The binder, an antibody Fv, covered a largely helical surface of a homing endonuclease associated repeat-containing protein from Bacillus, where hydrophobic side chains lay among charged ones and beside a loop. No binding was measured, and all structures and outcomes described here came from prediction.

Target sequence: MNRVGTRTKPYTKEELIEILCQKANELGRSPKFYEVIQRHTVIKYFGSFNEGLIAAGLSPNKKTKRLKG

Starting design: VH: EVQLVESGGGLVQPGGSLRLSCAASGFISSFDIMHWVRQAPGKGLEWVSAIRDKGGQIYYADSVKGRFTISRDNSKNTLYLQMNSLRAEDTAVYYCAREPFSRESGRIGLDVWGQGTLVTVSS VL: DIQMTQSPSSLSASVGDRVTITCQASQDISKKLNWYQQKPGKAPKLLIYDASKLYTGVPSRFSGSGSGTDFTFTISSLQPEDIATYYCQQSYSQPWTFGQGTKVEIK

Structure prediction before any mutation:
């Protein structure tokens, strides 16, 4: 039986870079926004998901057309 | 205080091979991206290849894909560029350069460069 | 690939003049644009990153501005030691391409 663990301390930028890079290695490309569990934390720390990708040394995703509703 | 020194350049015939080395003194983080940039005589700068960490992220310019292999040996603090199937248009001074990551500033650009090593590909 | 076009390819100016160099990207690169100085026979040196941020130890007469596709590099008062070729480079997406360079000379 797994116990409910102590929550880890907040992410660092370095940890988020590693998460993005690991996901990119698994996919063979830069991950899309919804392919990363920590996507909102990346936005919080880097300003946008693409800025996180760039900081990680990954190519940013092409800007998708979001139709405003 | 980080210094980069390239070596391994020389004269080689077309179709030949060379291995360039870039020895770093001082600390190179696993979050730093290490680059090779070349400059043909009298011409501008051309990005060639980059690597972050010991092999997790490797990138090449289209002009060198399949012929050049970048690698990094963290135990020797050294970056390598294996160049195979060399062509006359590969003649250039080859620089290694560091692109650091900073929590405060993010990616800073190529802030440390070596002095370059000349590769001449000629019959 | 993102193409980077510098203008002019060369210029000549007097000591004390304001010098302006432009760099245009073939697509939106946000502020991910660096400027380098290269003197003959030497490796390039980083001057400015993220379009406008001055690298440590770089004299304040150097500045940059812009976002998106259009970027400007300025030397507010040209000095004799500023004779060099200047390059822009996009750091947005691989391949991290350079501009063609701008050679700056003193009259």

Numbering ran sequentially along each chain, without an antibody scheme. Binder residues are marked heavy or light; unmarked residues belong to the target. Each round was compared with the working design, the best so far.

The first round made heavy R103->L in CDR-H3, where arginine had formed a salt bridge with E14 and a backbone hydrogen bond to K13. The predicted effect was negative. Leucine kept the hydrogen bond and lay against both residues, but this apparently could not replace the charge pair.

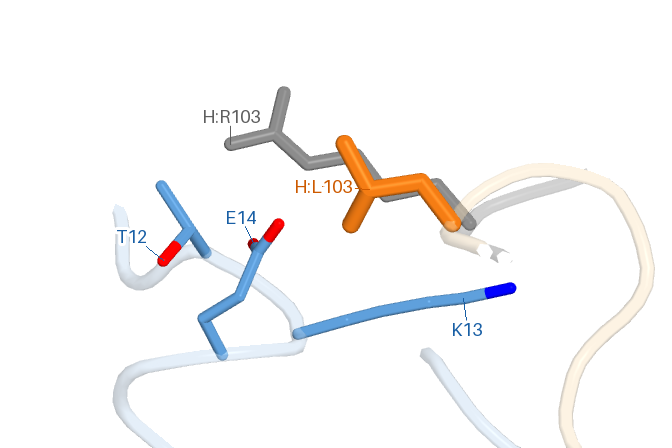
Heavy R103->L near T12, K13 and E14, with the old side chain gray, the new one orange and target residues blue. Here and below, any dashes link polar atoms that lie close in one sampled model; the discussion ignores those that don't recur across predictions.

Round two paired heavy R103->L with light Q94->Y, at a CDR-L3 position that had only grazed S59. The pair was predicted to be severely damaging, and no reliable binding arrangement emerged. Since leucine alone had cost less, tyrosine probably added to the harm, perhaps through its bulk.

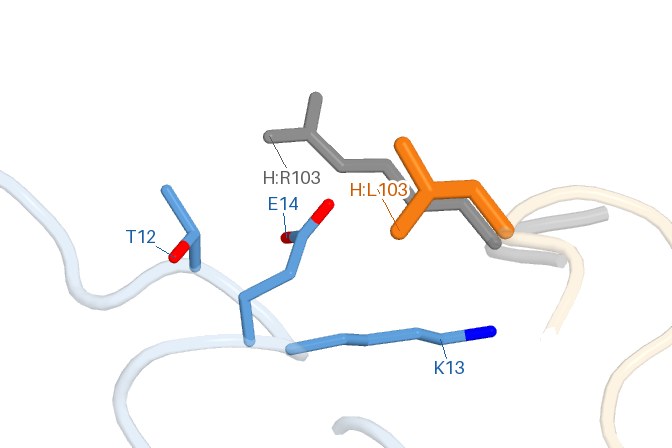
Heavy R103->L beside T12, K13 and E14.

Next came heavy Y59->P and light Y92->T. The heavy-chain tyrosine had hydrogen-bonded to the G57 backbone, while the light-chain one had rested on I54 and P60. The predicted effect was strongly negative, leaving the complex uncertain. Two aromatic side chains had gone at once, so neither could be blamed alone.

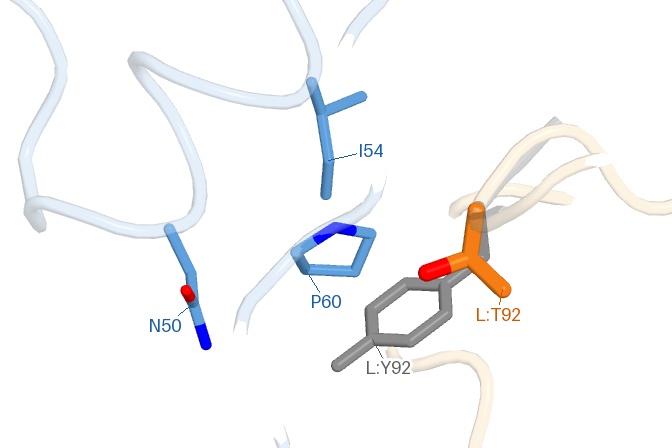
Light Y92->T laid onto the earlier design's pose, near N50, I54 and P60.

Round four combined heavy F101->Y and heavy R107->E. The phenylalanine had contacted K13, E14, I17 and F46; the arginine had lain against A55 and hydrogen-bonded to its backbone. This proved highly damaging in the prediction, which settled on no dependable pose. A hydroxyl in a hydrophobic patch or the reversed charge could have been responsible.

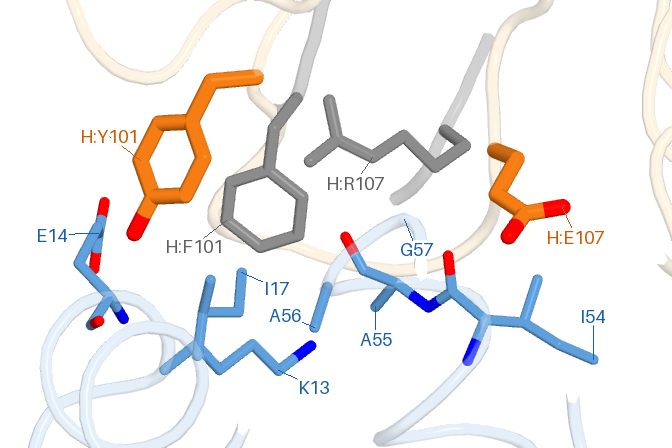
Heavy F101->Y and heavy R107->E laid onto the earlier pose, with K13, E14, I17 and I54 to G57.

In round five, heavy G106->Y replaced a CDR-H3 glycine with no stable target contact. The substitution was predicted to be damaging. Tyrosine found no lasting partner either, while heavy R52 lost its salt bridge with E18 and heavy F31 left I17 and E18. Despite new contacts elsewhere, losing a flexible glycine may have shifted the fit unfavorably.

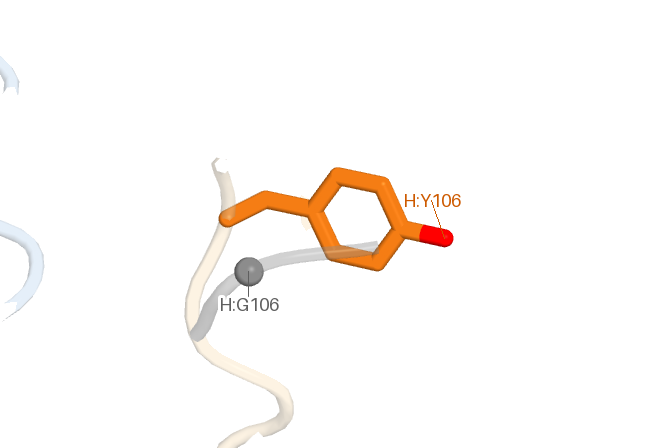
Heavy G106->Y, with no target residue close enough to draw.

Round six introduced heavy F31->W, where the CDR-H1 phenylalanine had covered E14, I17 and E18, and light Y92->N, at the contact with I54 and P60. A large negative effect was predicted, and the binder could not be placed reliably. Tryptophan might have crowded the helix, or asparagine might have covered the hydrophobic pair poorly.

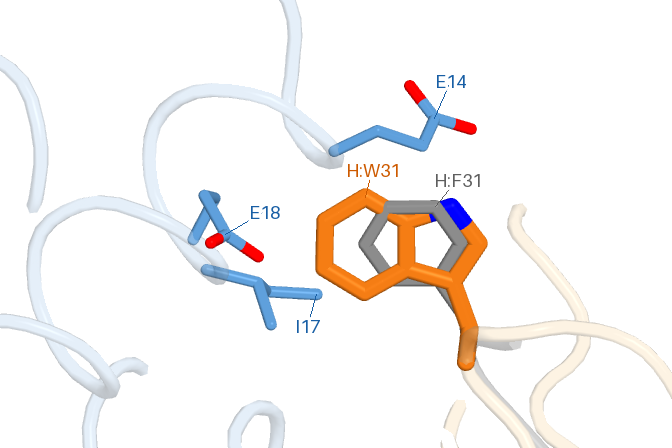
Heavy F31->W beside E14, I17 and E18.

Heavy Q57->L and light Q94->H followed. The heavy glutamine had touched C21 and L58 and hydrogen-bonded to the A56 backbone; the light one had brushed S59. Together they were predicted to be damaging. Leucine retained the packing but lost the hydrogen bond, while histidine gained one to S59. The lost bond may have mattered more, though the substitutions were not separated.

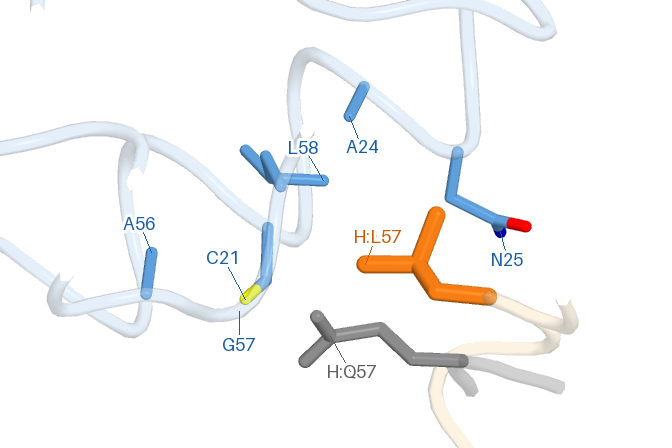
Heavy Q57->L among C21, A24, N25, A56, G57 and L58.

Round eight altered the contact with A55 through heavy R107->F, and that with I54 and P60 through light Y92->V. The predicted effect was sharply negative, with no trustworthy complex. Phenylalanine could not donate arginine's hydrogen bond and valine offered less surface than tyrosine, so either might have contributed.

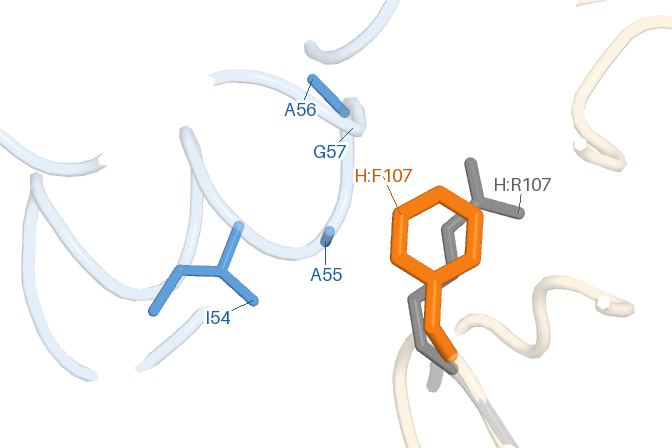
Heavy R107->F laid onto the earlier pose, near I54, A55, A56 and G57.

Round nine made heavy R107->H alone, again replacing the partner of A55. It was predicted to be very damaging, and the pose became uncertain. Arginine's length and positive charge probably suited the backbone carbonyl at this helix end, a combination that histidine, glutamate and phenylalanine all lacked.

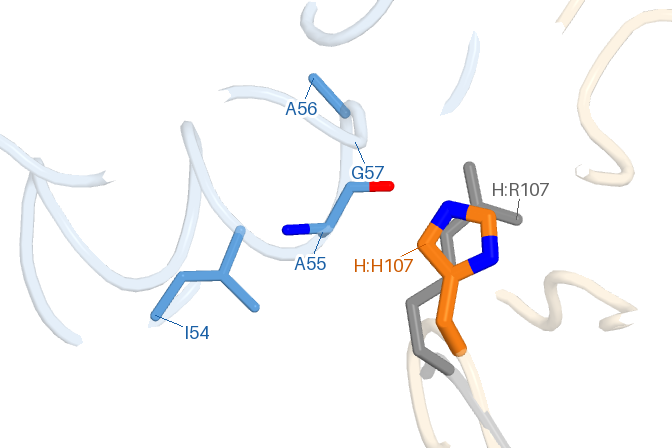
Heavy R107->H laid onto the earlier pose, beside I54, A55, A56 and G57.

In CDR-L1, light K32->L replaced a lysine that had paired with E51 and leaned on I54. Here the predicted effect was strongly negative. Leucine still touched I54, but the salt bridge vanished, as did that between heavy R52 and E18. The charge pair had probably helped position the whole binder.

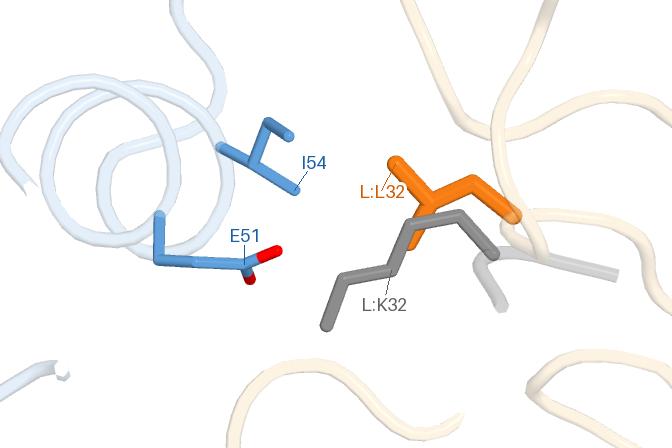
Light K32->L beside E51 and I54.

Round eleven joined heavy F31->T, at the contact with E14, I17 and E18, to heavy R103->L, at the salt bridge with E14. The combination was predicted to be severely damaging. Threonine reached only E14, leucine behaved as it had alone, and heavy R52 turned from E18 toward A55 and A56. The loss exceeded that from leucine alone, suggesting that threonine was too short to span the helix face.

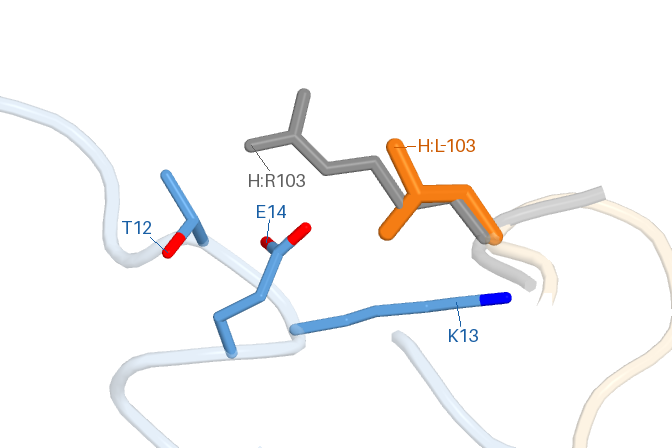
Heavy R103->L near T12, K13 and E14.

Round twelve tried heavy F31->M, at that same helix face, with light S93->F, where serine had hydrogen-bonded to S59 and touched P60. The pair was predicted to be advantageous and entered the working design. Methionine kept E14, I17 and E18, phenylalanine retained P60 without the hydrogen bond, and heavy F101 exchanged E14 for A55. A flexible chain on the helix or more hydrophobic surface on the proline could have helped, but neither was isolated.

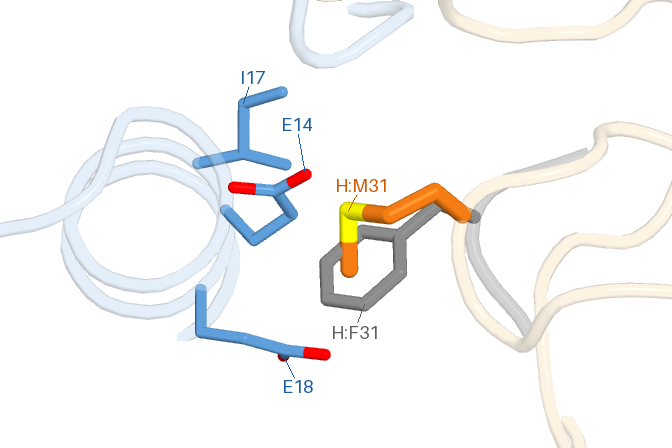
Heavy F31->M against E14, I17 and E18.

On this new background, heavy G106->Y again replaced the glycine that lacked a stable target contact. Its predicted effect was negative. Tyrosine formed no persistent contact, and both heavy M31 and heavy R52 lost E18, reinforcing the inference of an indirect disturbance.

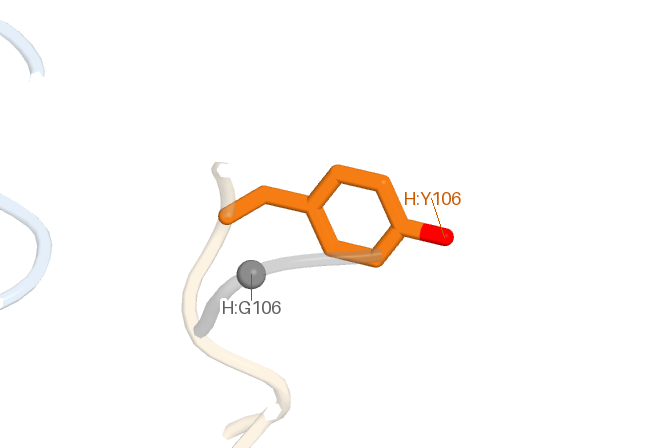
Heavy G106->Y, with no target residue within drawing range.

Round fourteen combined heavy F101->L with light Y92->T. The rings being replaced had touched K13, I17, F46 and A55, and I54 and P60, respectively. Severe damage was predicted, without a credible pose. Smaller side chains may have left either hydrophobic patch underfilled.

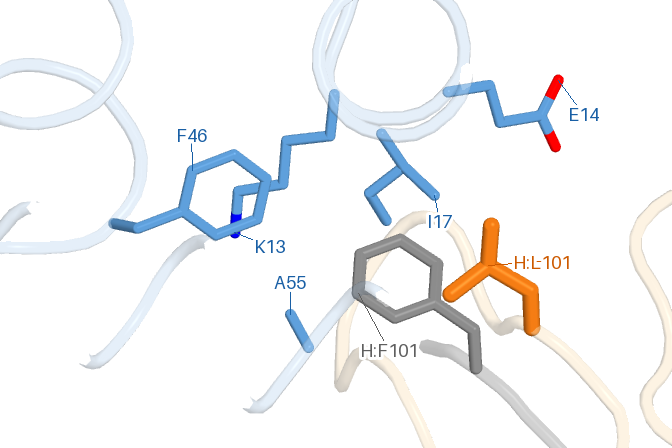
Heavy F101->L among K13, E14, I17, F46 and A55.

Heavy R52->Y then replaced the CDR-H2 arginine that paired with E18. The predicted effect was large and negative, and no well-defined complex remained. Neutral tyrosine could not form the salt bridge, and may have left the repulsion between heavy D53 and E18 uncompensated.

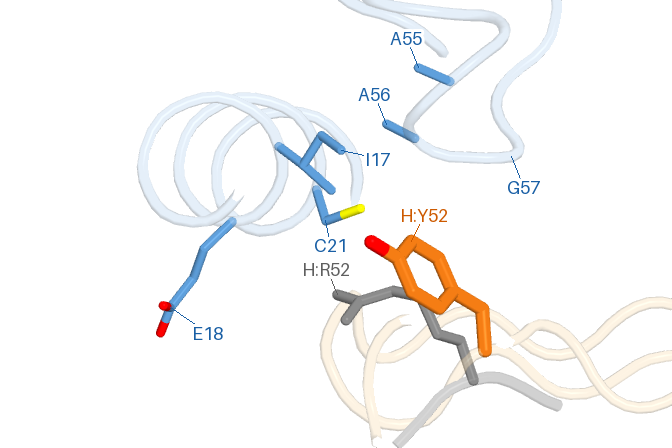
Heavy R52->Y near I17, E18, C21, A55, A56 and G57.

In round sixteen, light F93->M replaced the ring resting on P60. The substitution was predicted to be advantageous and was carried forward. Methionine contacted both S59 and P60, probably because its flexible chain followed the loop more closely than a rigid ring and offered more surface than the original serine.

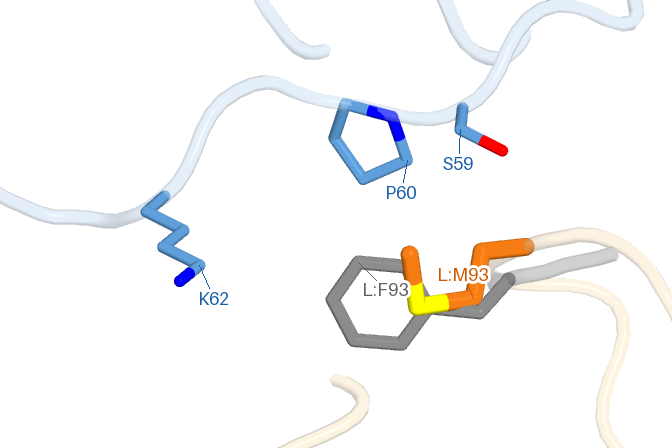
Light F93->M beside S59, P60 and K62.

Round seventeen revisited heavy R107->H, where arginine still touched A55 and bonded to its backbone. The predicted effect was strongly negative, with no reliable placement of the binder. The two methionines evidently had not relieved the dependence on arginine.

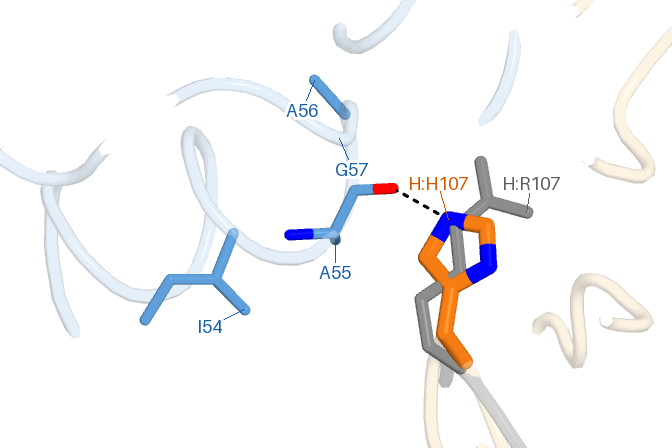
Heavy R107->H laid onto the preceding design's pose, near I54, A55, A56 and G57.

The best design overall came from round sixteen and carried heavy F31->M and light S93->M. It was predicted to be far better than the start, with a confidently modelled interface.

Final design: VH: EVQLVESGGGLVQPGGSLRLSCAASGFISSMDIMHWVRQAPGKGLEWVSAIRDKGGQIYYADSVKGRFTISRDNSKNTLYLQMNSLRAEDTAVYYCAREPFSRESGRIGLDVWGQGTLVTVSS VL: DIQMTQSPSSLSASVGDRVTITCQASQDISKKLNWYQQKPGKAPKLLIYDASKLYTGVPSRFSGSGSGTDFTFTISSLQPEDIATYYCQQSYMQPWTFGQGTKVEIK

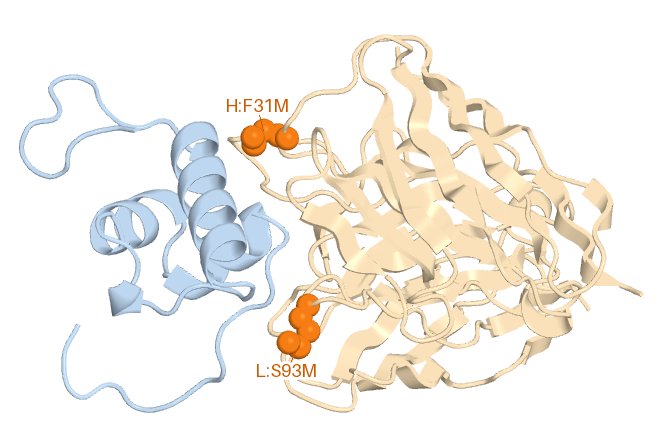
The final complex, with the target pale blue, the binder pale orange and side chains differing from the start as orange spheres.

For this target, the predictions favored long, positively charged side chains at heavy R52, heavy R103 and light K32, facing E18, E14 and E51, and at heavy R107, facing the A55 backbone. They favored flexible hydrophobic contact from light M93 on S59 and P60 and, less certainly, from heavy M31 across E14, I17 and E18. The aromatic rings of heavy F101, on I17 and F46, and light Y92, on I54 and P60, appeared worth keeping, as did the hydrogen bonds from heavy Q57 and heavy Y59 to the target backbone, although these positions were only changed in pairs. The predictions argued against trading salt bridges for neutral packing, shortening heavy M31, or replacing heavy G106 with a bulky residue.